# Editing a nanobody against FliW

On FliW, a flagellar assembly factor from Clostridia, this nanobody covers a patch of strands bearing aromatic and aliphatic side chains. Around it lie loops and short helices rich in acidic residues.

Target sequence: MKFNTRDFGTLELPEEEILIFKQPLFGFEQYRRFALIHNADIGDGMVWLQSVDEPSLCFVLLDPDGLPGSFSPKLPDRVTELLGEGEYFCWVLCTIPENVRKATVNLKSPVLVNPQNASAAQIMLEQDYPVRFPLSREEATPC

Starting nanobody: DVQLVESGGGLVQPGGSLRLSCAASESIADVIFMAWYRQGPGEQRELVAVIINSGKTAYADSVKGRFTISRDNAKNMVYLLMSNLRPEDTAVYYCNRVNYTPWGQGTQVTVSS

Predicted complex (target, then binder):
């Protein structure tokens, strides 16, 4: 599959690698087809979630294992009905405002991927995780 | 066009161990999902293990606790360490990107006393 992107130019990926969102991203319900994009030069904890239908629609996802503190999501029972059997991989959506020191991640509603069938969903957790968890509260001696 | 070449299979007794290797012809550093699959006699190919760019892994229930997938992006290698092998593990093992159609030749693993 060949598709245009605002930030990566024209990409070509096997159609089988395109994720189908069984439960769409909140606020973006008309966009169901996304590609995961990684660049090893920027580190292993970040991927981009790029719409294949809207070139300007792209999200930053982070691996929550790299965050300070403990994130141990307990998935709702219906996840198996949405995404099928197997183990899932979990990322969290990052919001990066003009002041990047105010960047946050959504720990309340992670993105789940079942790579076996290329299915994905954004799932609201029943646990009391924050929607806006800060990324850079304590990093910076001299950042 | 990444070429993937599997090796390290062989004949082993029940309870034994093997380490499978997968050599990629080009960089796999930007590939998020790498996996091992297997196909037993008269069976469909099944997913055995997955490793993602961050090093997180997932396993089929039938091999969990016995098999370990790993990747070395600098060497363009993916590995499957198989321990406590059983006759049911007899299959041709394939390495691939998840959901990618072109398959390598695979490597045969036979578990027999």
């Amino acid at each position: 599959m060949k598709f245009n992107t605002r930030d990566f130019g024209t990409l070509e990926l096997p159609e089988e690698e395109i994720l189908i969102f069984k439960q769409p991203l909140f606020g973006f319900e008309q966009y169901r087809r996304f590609a995961l994009i990684h660049n090893a030069d920027i580190g292993d904890g970040m991927v981009w979630l790029q719409s294949v239908d809207e070139p300007s629609l792209c999200f930053v996802l982070l691996d929550p294992d790299g965050l300070p503190g403990s994130f141990s999501p307990k998935l709702p029972d219906r996840v198996t009905e949405l995404l099928g059997e197997g183990e899932y991989f979990c990322w969290v959506l990052c919001t990066i405002p003009e002041n990047v020191r105010k960047a946050t991640v959504n720990l309340k509603s992670p993105v789940l991927v079942n790579p076996q069938n290329a299915s994905a969903a954004q799932i609201m957790l029943e646990q009391d995780y924050p929607v806006r968890f800060p990324l850079s509260r304590e990093e910076a001696t001299p950042c | 066009d990444v070429q993937l070449v599997e090796s390290g299979g062989g004949l082993v007794q029940p309870g034994g161990s093997l380490r499978l290797s997968c050599a990629a012809s080009e960089s796999i550093a930007d590939v998020i999902f790498m996996a091992w699959y297997r196909q037993g006699p008269g069976e469909q190919r099944e997913l055995v293990a997955v490793i993602i760019n961050s090093g997180k892994t997932a396993y089929a229930d039938s091999v969990k606790g016995r098999f370990t997938i790993s990747r070395d992006n600098a060497k363009n290698m993916v590995y499957l360490l198989m321990s406590n092998l059983r006759p049911e593990d007899t299959a041709v093992y394939y390495c691939n990107r998840v959901n990618y159609t072109p398959w390598g030749q695979g490597t045969q693993v036979t578990v027999s006393s």

Residues are numbered sequentially along each chain, without an antibody numbering scheme. Every structure and outcome here is a computer prediction, untested in the lab.

At the outset, the binder's Ile32 and Phe33 in CDR1 rest on the target's Leu36 and Trp91. CDR2 stretches from the target's His38 across Phe89, while CDR3 meets Glu16, Glu17 and Pro115. Each candidate is made from, and compared with, the best design so far: the working design.

## Proline at 54, glutamine at 100

With proline in place of Ser54 in CDR2 and glutamine in place of Tyr100 in CDR3, predicted binding is weaker. Proline packs against the target's His38, Gly45, Val47 and Trp91 but gives up serine's hydrogen bond to Asp63. Glutamine keeps the contact with the target's Pro14 and adds a hydrogen bond to Glu16. Meanwhile, the binder's Asp30 and Ile32 lose contacts. Either edit could be responsible, and both are dropped.

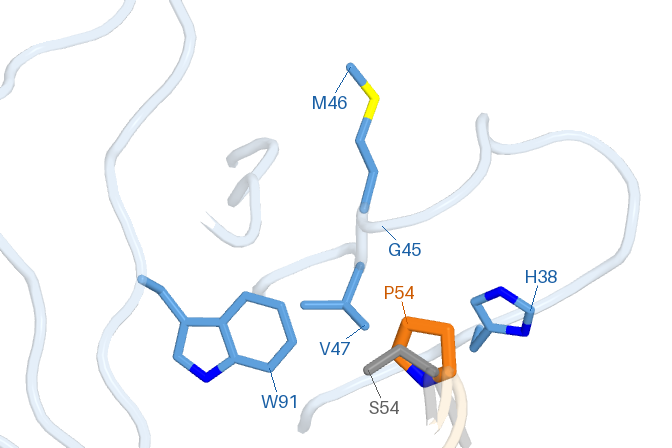
Proline (orange) in place of Ser54 (gray, overlaid on the new pose), with the target's His38, Gly45, Val47 and Trp91 in blue. In every panel, a dashed line is a polar contact in that particular model; the text follows the consensus of the predictions, so the two can differ.

## Arginine at 58, tyrosine at 99

Arginine in place of Ala58 in CDR2, with tyrosine in place of Asn99 in CDR3, leaves predicted binding about the same. Arginine retains alanine's contacts with the target's Glu87 and Phe89 and hydrogen-bonds to the Tyr88 backbone. Tyrosine trades asparagine's bond to the target's Glu16 backbone for more extensive backbone bonding from Pro115 to Ala118. The added contacts bring no net gain, so neither edit stays.

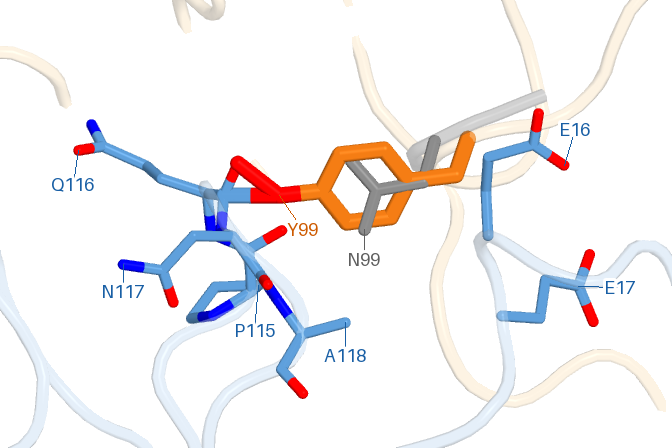
Tyrosine in place of Asn99, with the target's Glu16, Glu17 and Pro115 through Ala118.

## Leucine at 53

Leucine in place of Asn53 in CDR2 is predicted to improve binding. Asparagine hydrogen-bonds to the target's His38 and the Asp44 backbone. Leucine packs against both residues, and the binder's Asp30 takes over bonding to His38. Leucine may offer a snug fit without the cost of stripping water from an amide. It joins the working design.

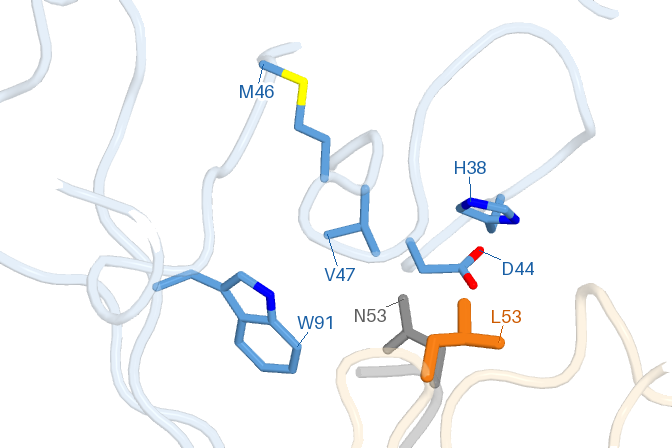
Leucine in place of Asn53, near the target's His38, Asp44 and Val47.

## Phenylalanine at 53

Phenylalanine in place of Leu53 is computed to be unfavorable. The ring keeps leucine's partners and also reaches the target's Val47, but the binder's Asp30 loses hold of His38 and Asn39, bonding to the Ala40 backbone instead. The extra bulk may disturb that neighboring arrangement. Leucine remains.

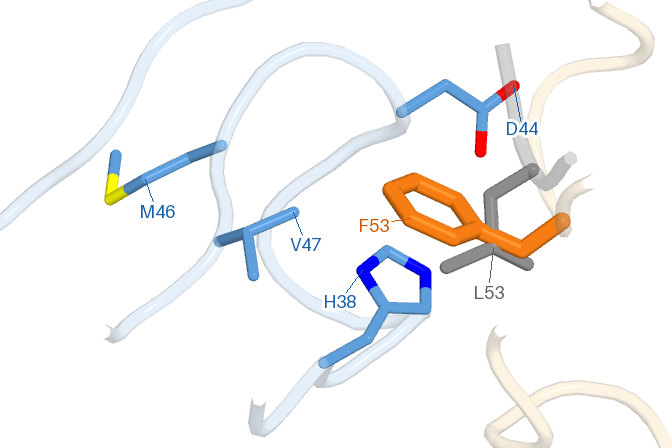
Phenylalanine in place of Leu53, beside the target's His38, Asp44 and Val47.

## Lysine at 33, tyrosine at 53

Predicted binding is far weaker with lysine in place of Phe33 and tyrosine in place of Leu53. The complex has no reliable pose, so the new contacts are unknown. Phe33 normally nestles among the target's Leu36, Phe89, Trp91 and Pro115, probably a poor home for a charge, while tyrosine adds bulk where leucine meets His38 and Asp44. Their effects cannot be separated, and both are discarded.

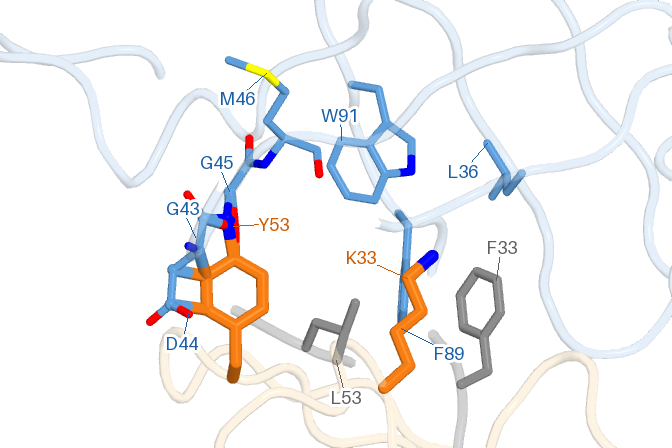
Lysine in place of Phe33 and tyrosine in place of Leu53, with the target's Leu36, Asp44, Phe89 and Trp91.

## Lysine at 97, isoleucine at 101

Two CDR3 edits, lysine in place of Arg97 and isoleucine in place of Thr101, are together predicted to impair binding. Arginine forms a salt bridge with the target's Glu17, which the shorter lysine only grazes. Threonine and isoleucine both make scant contact with the target's Glu16. The lost bridge is a plausible cause, though it is not tested alone. Neither edit is kept.

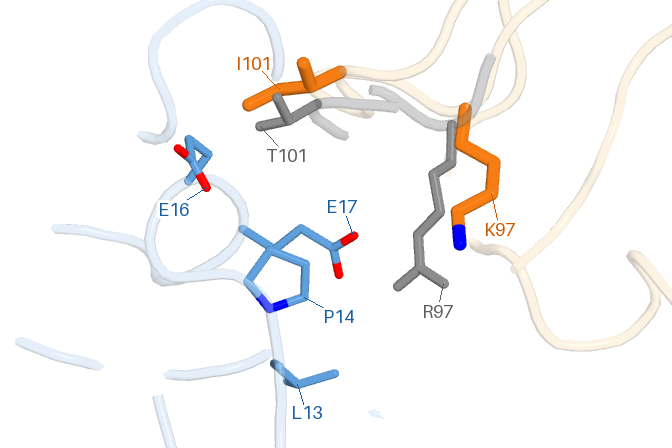
Lysine in place of Arg97 and isoleucine in place of Thr101, near the target's Glu16 and Glu17.

## Tryptophan at 29, serine at 33

In CDR1, tryptophan in place of Ala29 plus serine in place of Phe33 is computed to be highly unfavorable. No dependable pose emerges. Serine is probably too small and polar to replace a ring on the target's hydrophobic patch, but tryptophan could also matter, since it greatly enlarges a residue that just brushes the target's His38. The working design stands.

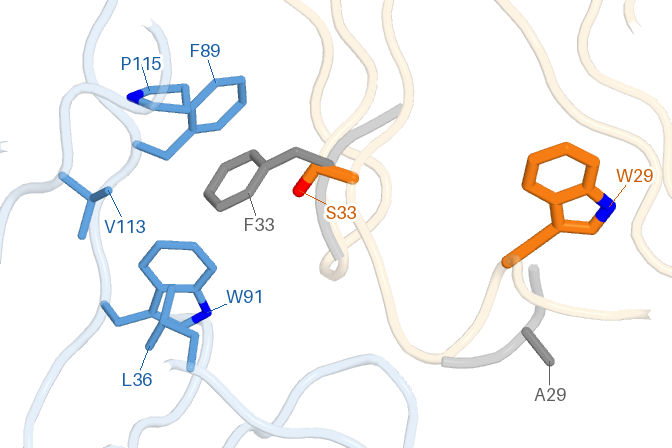
The variant with serine in place of Phe33 and tryptophan in place of Ala29, overlaid on the earlier pose with the target's Leu36, Phe89, Trp91 and Pro115.

## Serine at 53

Serine in place of Leu53 makes predicted binding much weaker. The binder's placement becomes too uncertain to read. Serine may be too short either to pack against the target's His38 and Asp44 as leucine does or to make asparagine's hydrogen bonds. Leucine stays.

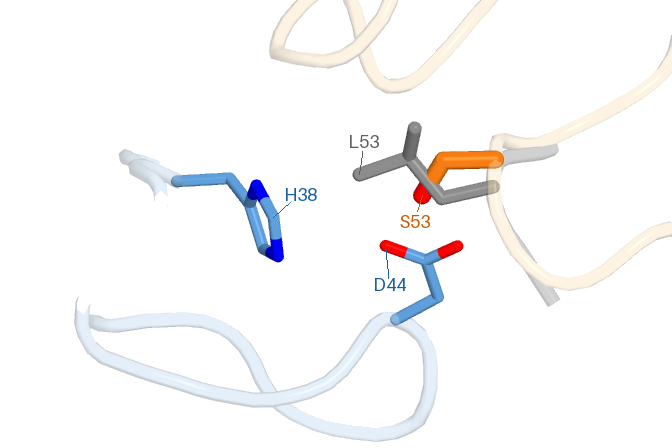
Serine in place of Leu53, overlaid on the earlier pose beside the target's His38 and Asp44.

## Glycine at 58

Glycine in place of Ala58 is computed to be favorable. Alanine's methyl group presses on the target's Glu87 and Phe89, whereas glycine hardly reaches them. The contacts alone do not explain the gain; relief of crowding or greater backbone freedom might. Glycine is carried forward.

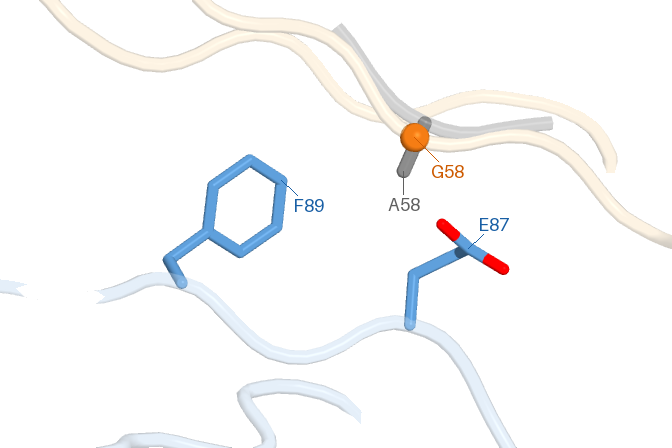
Glycine in place of Ala58, opposite the target's Glu87 and Phe89.

## Threonine at 52, arginine at 56

Predicted binding is stronger with threonine in place of Ile52 and arginine in place of Lys56, both in CDR2. Threonine keeps isoleucine's contact with the target's Phe89 but loses Trp91. Arginine retains the salt bridge to the target's Asp63, gives up the one to Asp65 and hydrogen-bonds to the Cys90 backbone. The binder's Phe33 also gains contact with the target's Val113. Arginine's broad, hydrogen-donating tip may suit this acidic edge, but the credit belongs to the pair, and both enter the working design.

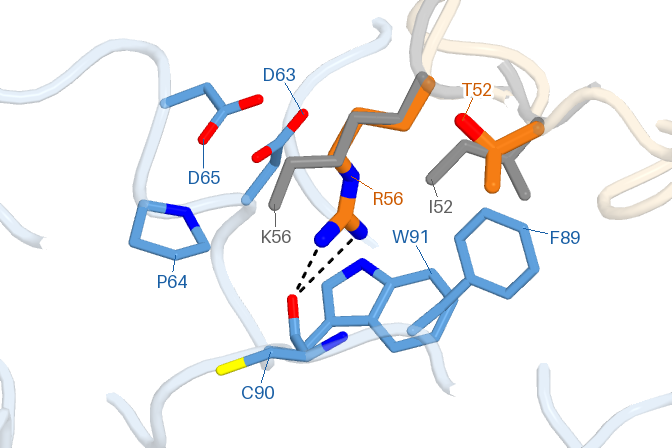
Arginine in place of Lys56 and threonine in place of Ile52, with the target's Asp63, Asp65, Phe89, Cys90 and Trp91.

## Asparagine at 52 and 53

Asparagine in place of both Thr52 and Leu53 is computed to be roughly neutral. Position 52 still touches the target's Phe89, and position 53 keeps His38 while regaining its bond to the Asp44 backbone. The binder's Arg56, however, loses its bond to the target's Cys90. Gains and losses may cancel, and the working design is unchanged.

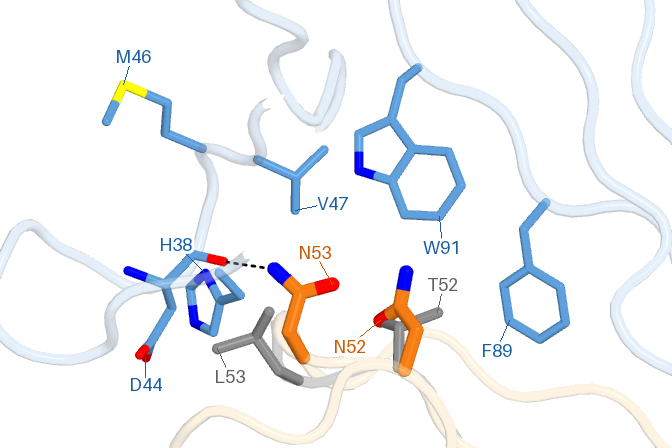
Asparagine in place of Leu53 and Thr52, near the target's His38, Asp44, Phe89 and Trp91.

## Threonine at 99

Threonine in place of Asn99 is predicted to impair binding. Asparagine hydrogen-bonds to the target's backbone at both Glu16 and Pro115. Threonine keeps the Glu16 bond and touches Gln116 but misses Pro115. The earlier tyrosine preserved the Pro115 bond, so reaching that backbone may matter. Asparagine is retained.

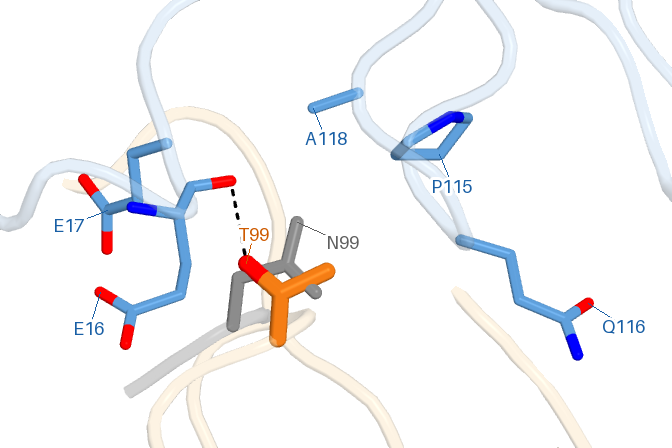
Threonine in place of Asn99, with the target's Glu16, Pro115 and Gln116.

## Leucine at 58

With leucine in place of Gly58, predicted binding is weaker. Where glycine makes little contact, leucine packs against the target's Glu87, Tyr88, Phe89 and Pro115, while the binder's Leu53 loses touch with the target's Asp44. Filling this space may shift CDR2, although the earlier arginine, in a paired edit, shows that bulk is not always costly relative to alanine. Glycine stays.

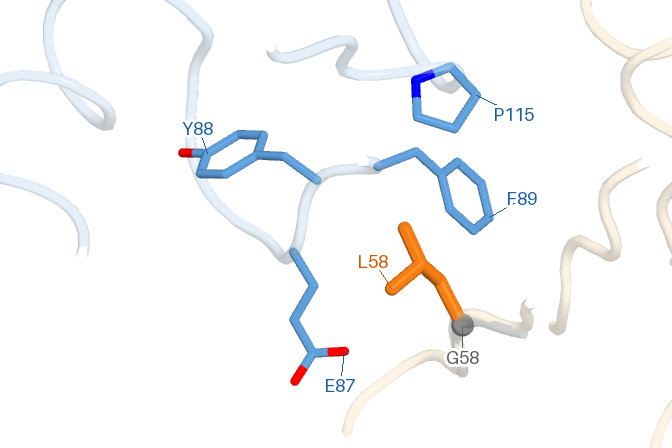
Leucine in place of Gly58, against the target's Glu87, Tyr88, Phe89 and Pro115.

## Leucine at 33

Leucine in place of Phe33 is predicted to impair binding severely. Phenylalanine spans the target's Leu36, Phe89, Trp91, Val113 and Pro115; with leucine, no trustworthy pose is found. Hydrophobicity alone seems insufficient, suggesting that the ring's size and flat shape matter. The edit is dropped.

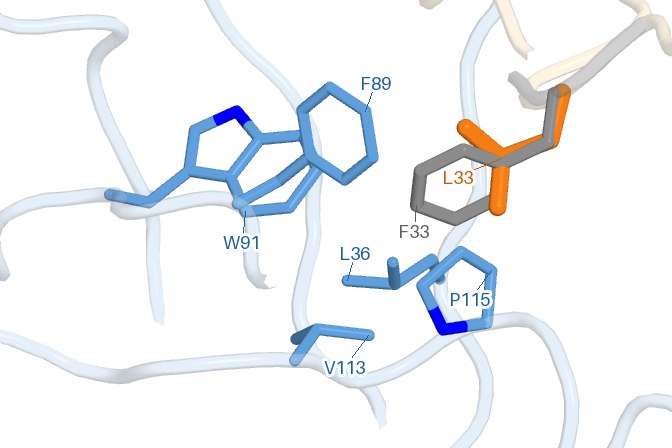
Leucine in place of Phe33, overlaid on the earlier pose with the target's Leu36, Phe89, Trp91, Val113 and Pro115.

## Leucine at 29

Leucine in place of Ala29 leaves predicted binding far weaker. Alanine only skims the target's His38, and leucine hydrogen-bonds to it through its own backbone. The binder's Ile32 loses contact with the target's Val47, but these small changes do not account for so large a drop. A larger side chain may unsettle CDR1. Alanine is kept.

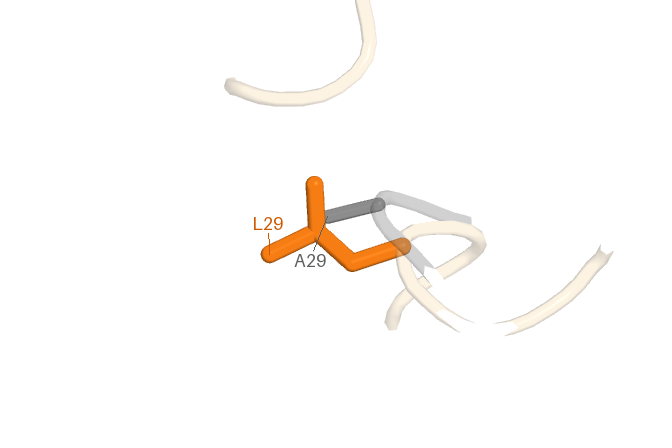
Leucine in place of Ala29, with no target residue near enough to be drawn.

## What FliW wants from a binder

The best design carries threonine in place of Ile52, leucine in place of Asn53, arginine in place of Lys56 and glycine in place of Ala58, all in CDR2. Its predicted binding is far stronger than that of the starting nanobody, and its interface is modelled with confidence.

Final sequence: DVQLVESGGGLVQPGGSLRLSCAASESIADVIFMAWYRQGPGEQRELVAVITLSGRTGYADSVKGRFTISRDNAKNMVYLLMSNLRPEDTAVYYCNRVNYTPWGQGTQVTVSS

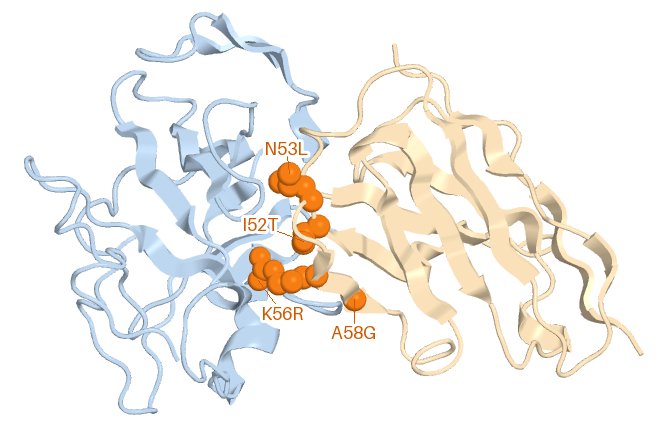
The final complex, with FliW in pale blue, the nanobody in pale orange and the edited side chains as orange spheres.

The predictions favor an aromatic Phe33, flanked by Ile32, on the target's hydrophobic patch around Leu36, Phe89 and Trp91. Against the target's His38 and Asp44, they favor a medium-sized residue at binder position 53, preferably leucine, with asparagine workable. Glycine fares best at 58, and Thr52 and Arg56 are favored as a pair.

Around the rim, they favor keeping the binder's charged and polar links: Ser54 and Arg56 to the target's Asp63, Arg97 to Glu17, and Asn99 to the backbone of Glu16 and Pro115. Only the last is tested by a single edit.

They disfavor the replacements tried for Phe33, enlarging Ala29, tiny or aromatic residues at 53, leucine at 58 and threonine at 99. On this surface, extra contacts do not by themselves make predicted binding stronger.